# A nanobody against a HEPN domain

The target is a HEPN domain-containing protein, and the sequence shown may be only one domain of it. Its site combines an aromatic helix surface, an acidic turn and a stretch of loops. The binder was a 113-residue nanobody, numbered here sequentially rather than by an antibody scheme. Every structure and effect on binding comes from computation, not experiment.

Target sequence: MANRYADWFRQAEADLRHARHALEDGDFEWSCFAAQQAAEKALKAVFQKLGMEAWGHTLTALIGNLPPDARPTPDLIDCARTLDKHYIPTRYPNSFDTGAPTDFYTRQDAEQAIRCAEALLEFCRRQIG

Starting nanobody: DVQLVESGGGLVQPGGSLRLSCAASESTFSKYLMAWYRQGPGEQRELVAVISSKGNTFYADSVKGRFTISRDNAKNMVYLLMSNLRPEDTAVYYCNRIKASPWGQGTQVTVSS

Structure prediction before any mutation:
């Protein structure tokens, strides 16, 4: 329970760099995956900073468990929903995916995922100071 | 129903190595992100490694530097080479598509002296 929020946030920033590298390589599904991972770790950093346990396995669930005075704007919540479309099967029992996997990802999908992750990381950075 | 079959597990001493295999029967295998997960006794299933259709990889911090994920799209196979195994790597290992689909039976890896 030490102050590990800086480690979580550093990992989030690394995942965002991986997402941008994947975009440059044309690996759009991978880019979206990495962007989602970046945002998840950034939100976990906020929970660590606040001394709270992070419950939930989607970004929307994590945001919903933040205190009311720390919740992001509606636009950032929409970013979380967008990234949740790239939700991976959880390690938790009885979790279900969000539906049938898409077989195609576009550059626009990856670009949107990265912009959403960037916005969420910026929000999280302000929360942890 | 049976789309993914894991194999290659076993009992191994600490510091040893194992190579896990995942055979897929699906013709679109080459298009998917593929992943290895593991579940220890009484624990939740956790992501271990991911490989993209183009060969980009991701590893959980606990296995980075020790495990290598790879794929052979011509044979519809995914592999996990596990090196320098530790007792905490003991788990049932599963492969699956990211965002996917029913789980297979898995393959047991036990690291014990």

In the starting model, the binder's L33, L47, V50 and F58 gathered around the target's F33 and nearby W30. The binder's CDR2 loop faced the target's D27, while its framework and CDR3 met the target's loops. All swaps were made in the binder, each variant being built from, and compared with, the best design so far.

## The aromatic helix and its surroundings

L33P+I98S scored below the starting design. In CDR1, L33 had rested against the target's E29, W30 and F33, while I98 in CDR3 only grazed F33. The variant could not be placed reliably on the target. Proline constrains the backbone and serine removes hydrophobic bulk, so either might have been responsible.

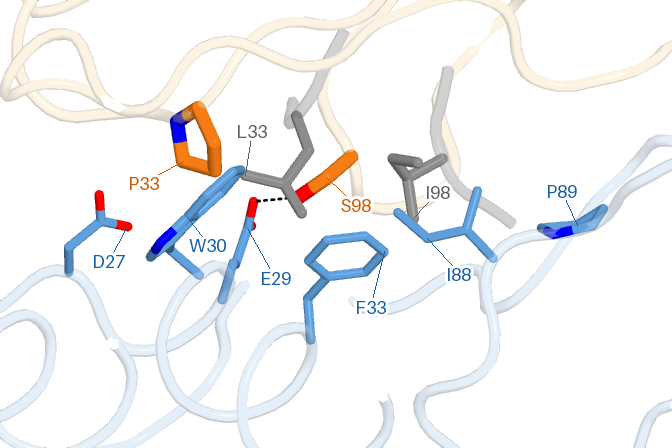
L33P+I98S near the target's E29, W30 and F33, with old side chains gray, new ones orange and target residues blue. In every panel, a dashed line is a polar contact in that particular model; the text counts only contacts that most of the models share.

With S52R, computed binding went down. This CDR2 serine had hydrogen-bonded to the target's D27 and lain against W30, whereas the arginine variant had no dependable pose. A positive charge might seem suited to an aspartate, but there was probably too little room for it.

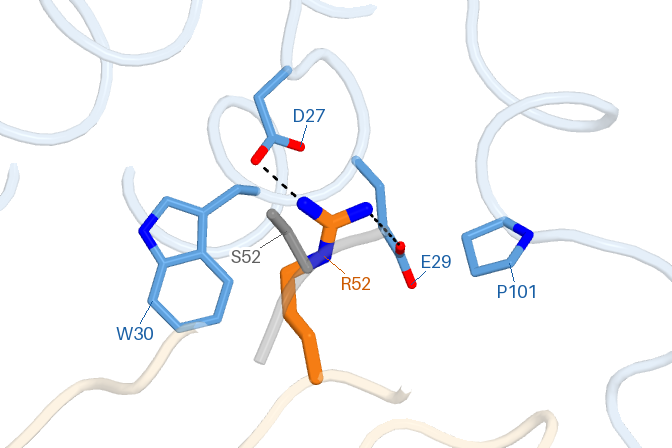
S52R beside the target's D27, E29 and W30.

F58W+K99R was more likely to bind, by the model, and was carried forward. At the edge of CDR2, F58 had touched only the target's F33. Tryptophan, with its larger ring system and an NH donor, also covered W30 and hydrogen-bonded to Q37. In CDR3, arginine traded the lysine's hydrogen bond to the target's K85 backbone for one to Y105, and leaned on H86 and P101. Either swap could have supplied the gain.

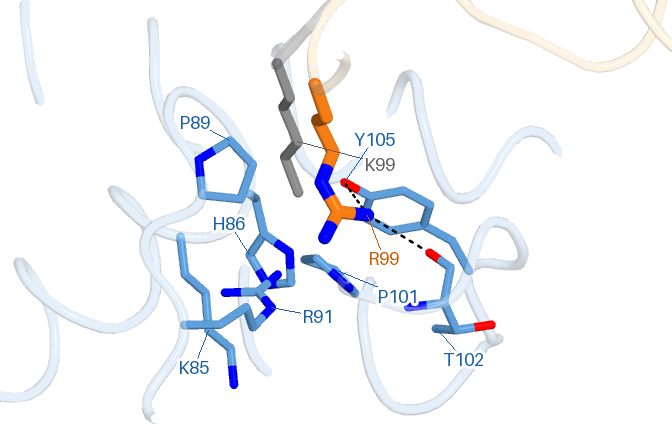
K99R among the target's K85, H86, P101 and Y105.

L33P+N56F was predicted to be harmful. Proline, which has no backbone NH, lost the leucine's backbone hydrogen bond to the target's E29 and its contact with F33, touching D27 and W30 instead. In CDR2, residue 56 moved from the target's W30 to H21. The pose shifted, and the binder's S52 let go of D27. L33P had now appeared in two lower-scoring variants, though never alone.

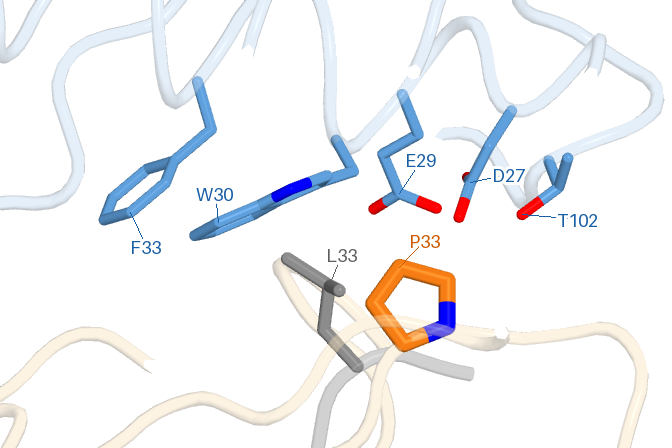
L33P with the target's D27, E29, W30 and F33.

Computed binding went up with N56R+R99N, which became the best design so far. N56 had simply rested on the target's W30. Arginine kept that contact, extended over A22 and formed salt bridges with D25 and D27, a natural match for the acidic turn. The shorter N99 gave up the target's H86, P101 and Y105 and hydrogen-bonded to the I88 backbone. The salt bridges were a plausible source of the gain, but the swaps were not separated.

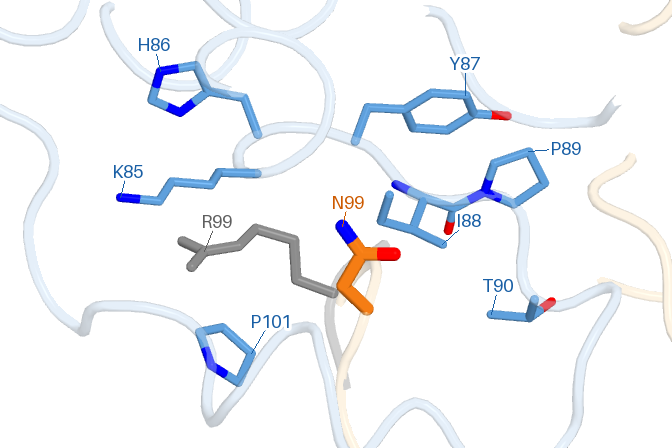
R99N beside the target's H86, Y87, I88 and P101.

V50I scored above that design and was also kept. At the base of CDR2, valine had touched the target's W30 and F33, and isoleucine, one carbon larger, reached I88 as well. The framework also gained backbone hydrogen bonds, from the binder's R45 to the target's Y92 and from L47 to T90. A better-filled hydrophobic gap may have helped seat the nanobody against this loop.

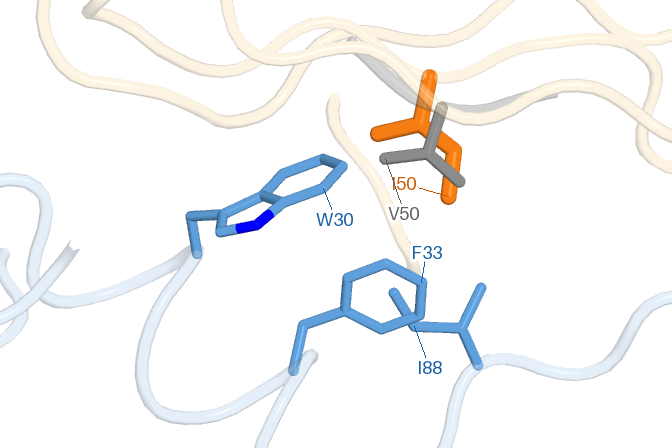
V50I among the target's W30, F33 and I88.

## CDR3 and the target's loops

R97G made the nanobody much less likely to bind, by the model. At the start of CDR3, R97 had formed a salt bridge with the target's E29, lain against P101 and hydrogen-bonded to the T102 backbone. Glycine did none of this and merely brushed P93. The pose moved and the framework's backbone bonds were lost, suggesting that the arginine anchored more than its own neighborhood.

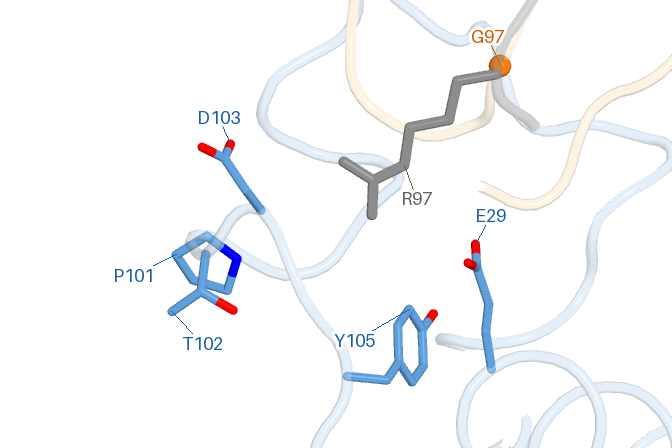
R97G near the target's E29, P101 and T102.

I50V+N99Y scored far below the best design so far. Valine no longer reached the target's I88. N99, which in that design hydrogen-bonded to the target's Y87 backbone, gave way to a ring lying against Y87, I88 and P89. The nanobody shifted and again lost its framework bonds to T90 and Y92. Undoing V50I probably explained part of the drop, leaving the tyrosine's share uncertain.

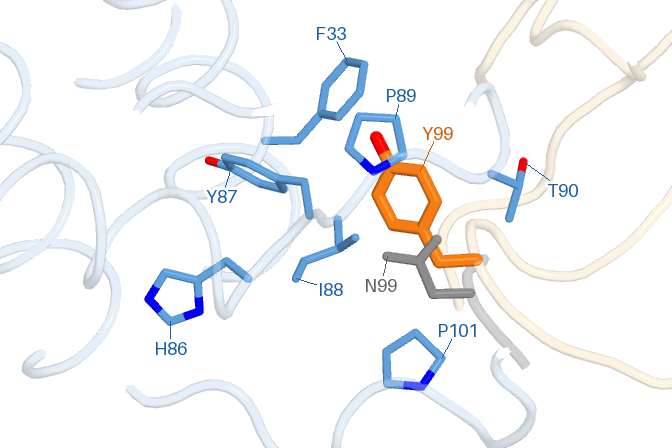
N99Y beside the target's Y87, I88 and P89.

## CDR2 and the acidic turn

For S52Y+T57V, computed binding fell steeply. The serine's hydrogen bond to the target's D27 and contact with W30 gave way to a complex too uncertain to interpret. T57 had only skimmed W30, so the bulky ring at 52 was the likelier cause, in keeping with S52R.

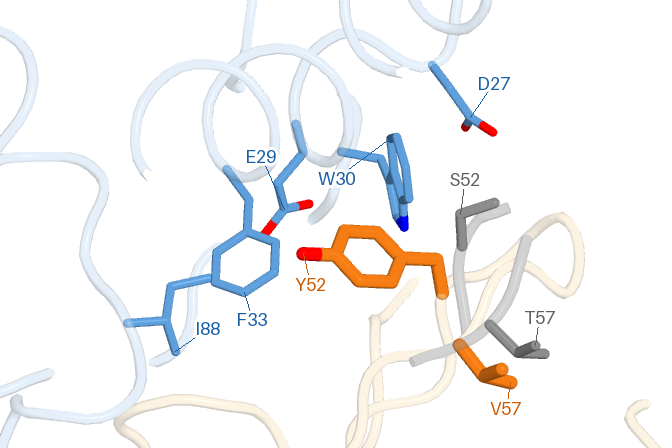
S52Y+T57V near the target's D27, W30 and F33.

K54R+R56N was predicted to be very harmful. R54 kept the lysine's contact with the target's D27 and added a hydrogen bond to the D25 backbone. N56, however, touched only W30, losing the salt bridges to D25 and D27 and a hydrogen bond to H21, and the pose changed. An arginine at 54 apparently could not stand in for one at 56.

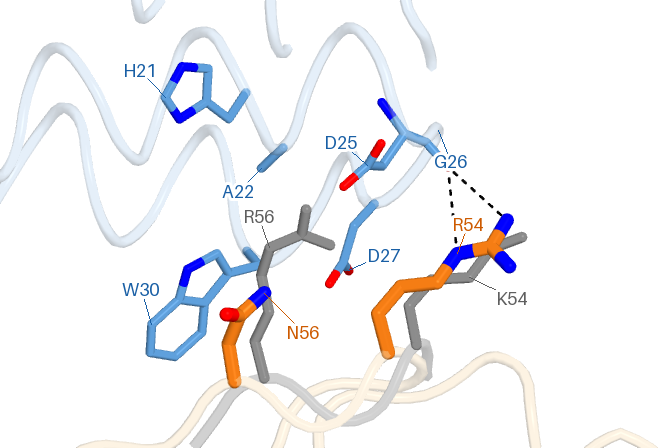
K54R+R56N with the target's H21, D25, D27 and W30.

S52I left the design far less likely to bind, by the model. Isoleucine could not replace the serine's hydrogen bond to the target's D27, and no reliable pose emerged. Although W30 offered a hydrophobic neighbor, this single swap suggested that the position needed something small and polar.

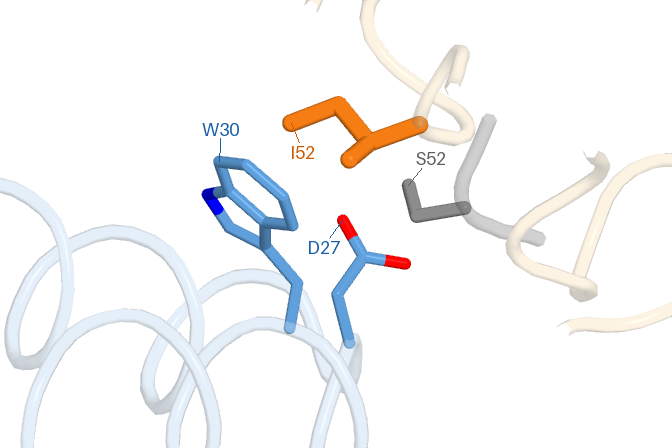
S52I beside the target's D27 and W30.

L33I+S52R also scored far below the best design so far. L33 had contacted the target's E29 and W30, and S52 had bonded to D27, but the variant found no convincing placement. Since S52R had lowered the score by itself, little could be learned about isoleucine at 33.

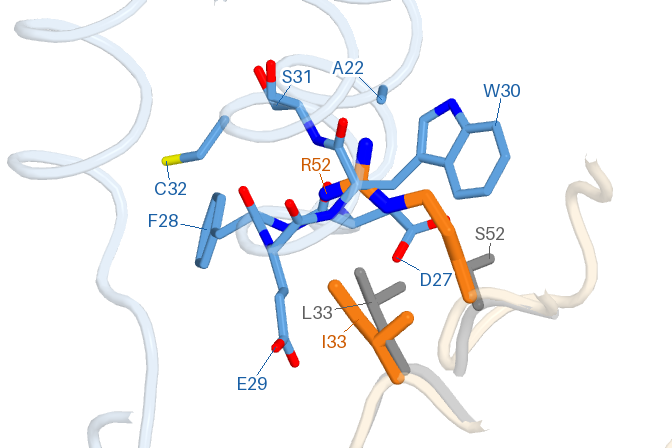
L33I+S52R laid onto the earlier design's pose, near the target's D27, E29 and W30.

Computed binding went down with R56Y+A100G. Tyrosine covered the target's A22, D25, D27 and W30 much as arginine had, and hydrogen-bonded to D25, but it lacked the salt bridges and the bond to H21. In CDR3, the binder's A100 had scarcely touched the target's P101, and glycine made no lasting contact. The result suggested that charge mattered at 56 beyond shape, although added CDR3 flexibility may have contributed.

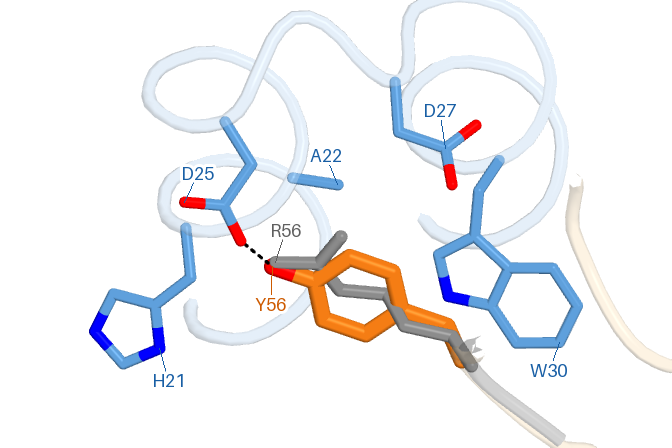
R56Y among the target's H21, D25, D27 and W30.

## Around the three binding loops

Y32H was predicted to be harmless, scoring about level with the best design so far, and was not kept. The CDR1 tyrosine had only brushed the target's E29 and D103, while histidine settled against D103. This peripheral position seemed to accept either ring.

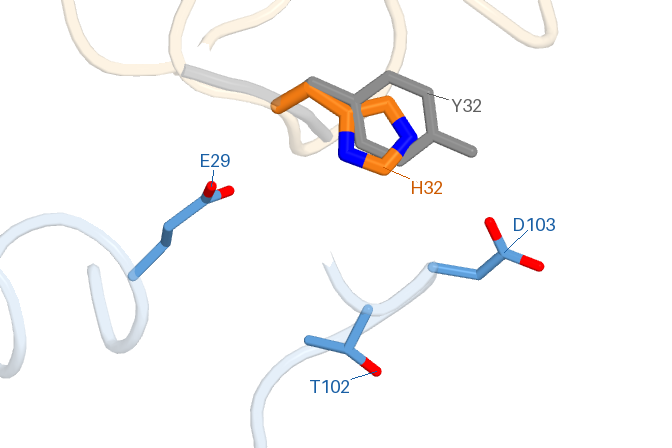
Y32H near the target's E29 and D103.

K31F+S53E was less likely to bind, by the model. In CDR1, phenylalanine rested on the target's F104 just as lysine had. In CDR2, S53 had hydrogen-bonded to the target's D27, and glutamate replaced that bond with a negative charge close to the aspartate. Repulsion was the likelier explanation, though neither swap was tried alone.

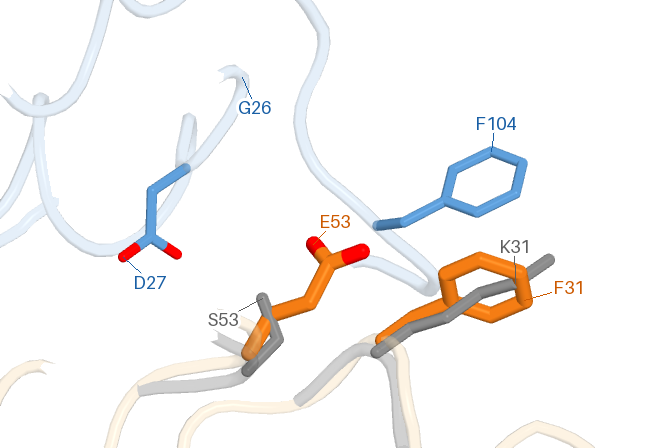
K31F+S53E with the target's G26, D27 and F104.

S52K+I98V sent computed binding sharply down. S52 had bonded to the target's D27 and I98 had leaned on I88, but the variant yielded no trustworthy pose. Valine may have weakened the packing, yet lysine fitted an established pattern, since every larger residue tried at 52 had left the complex unresolved.

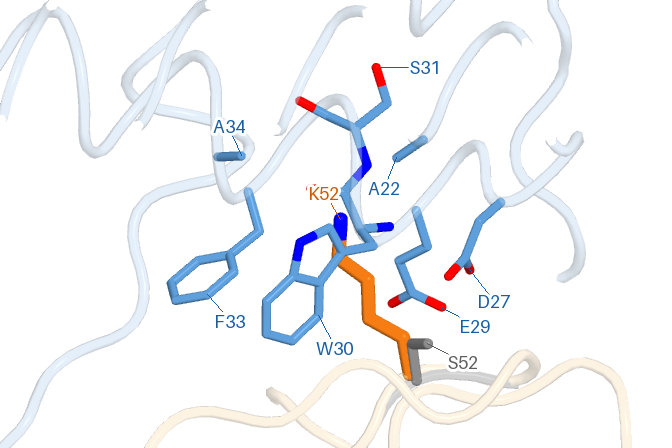
S52K laid onto the earlier design's pose, near the target's D27, E29 and W30.

R97F+S101P scored far below the best design so far. Phenylalanine lay against the target's A100 and P101 but could supply neither the salt bridge to E29 nor the hydrogen bond to T102. The binder's S101 had made no steady contact, and proline there only grazed the target's F96 and G99. As with R97G, the pose shifted and the framework's backbone bonds disappeared.

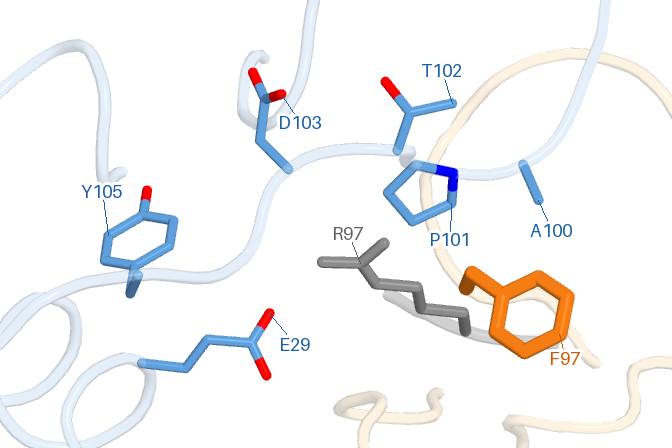
R97F near the target's E29, A100, P101 and T102.

R97E+S101P was likewise predicted to be very harmful. Glutamate reversed the charge that had paired with the target's E29 and made only glancing contact with T102, while the proline skimmed the target's D97 and T98. A cost from proline could not be excluded, but the loss of arginine was common to all the variants at 97.

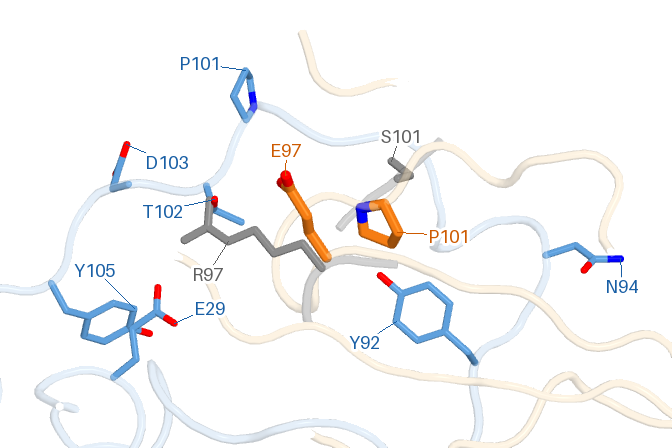
R97E+S101P with the target's E29, P101 and T102.

## The interface as a whole

The best design overall was the one reached with V50I, which differed from the start by V50I+N56R+F58W+K99N. Its computed binding was far above the starting design's, and its interface was modelled with confidence.

Final nanobody: DVQLVESGGGLVQPGGSLRLSCAASESTFSKYLMAWYRQGPGEQRELVAIISSKGRTWYADSVKGRFTISRDNAKNMVYLLMSNLRPEDTAVYYCNRINASPWGQGTQVTVSS

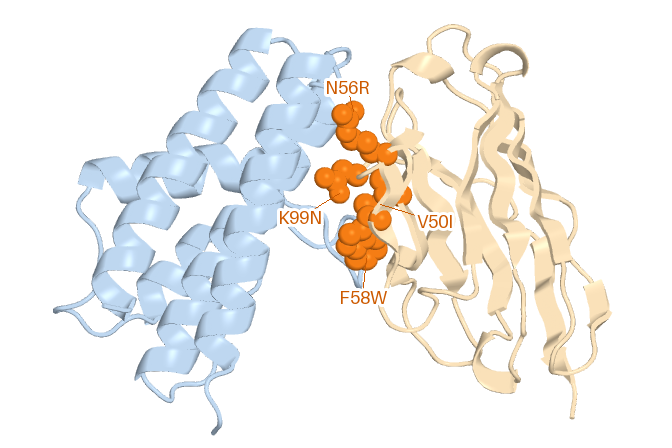
The whole final complex, with the target pale blue, the binder pale orange and the side chains that differ from the start as orange spheres.

The predictions favored a hydrophobic center flanked by well-placed positive charges. In the center, the binder's I50 fitted against the target's W30, F33 and I88, with W58 alongside and L33 on W30. On the flanks, arginine at 56 paired with the target's D25 and D27, and arginine at 97 with E29. Serines at 52 and 53 offered compact hydrogen-bond donors to D27. Along the target's loop, the binder's N99, L47 and R45 bonded to the backbone of Y87, T90 and Y92, respectively. The support was most direct for I50, S52 and R97, each tested by a single swap, whereas W58 and N99 were introduced only alongside other changes.

The predictions argued against enlarging residue 52, even with a complementary charge, and against giving up either flanking arginine. Less certainly, they disfavored proline at 33 and an acidic side chain at 53, next to the target's D27.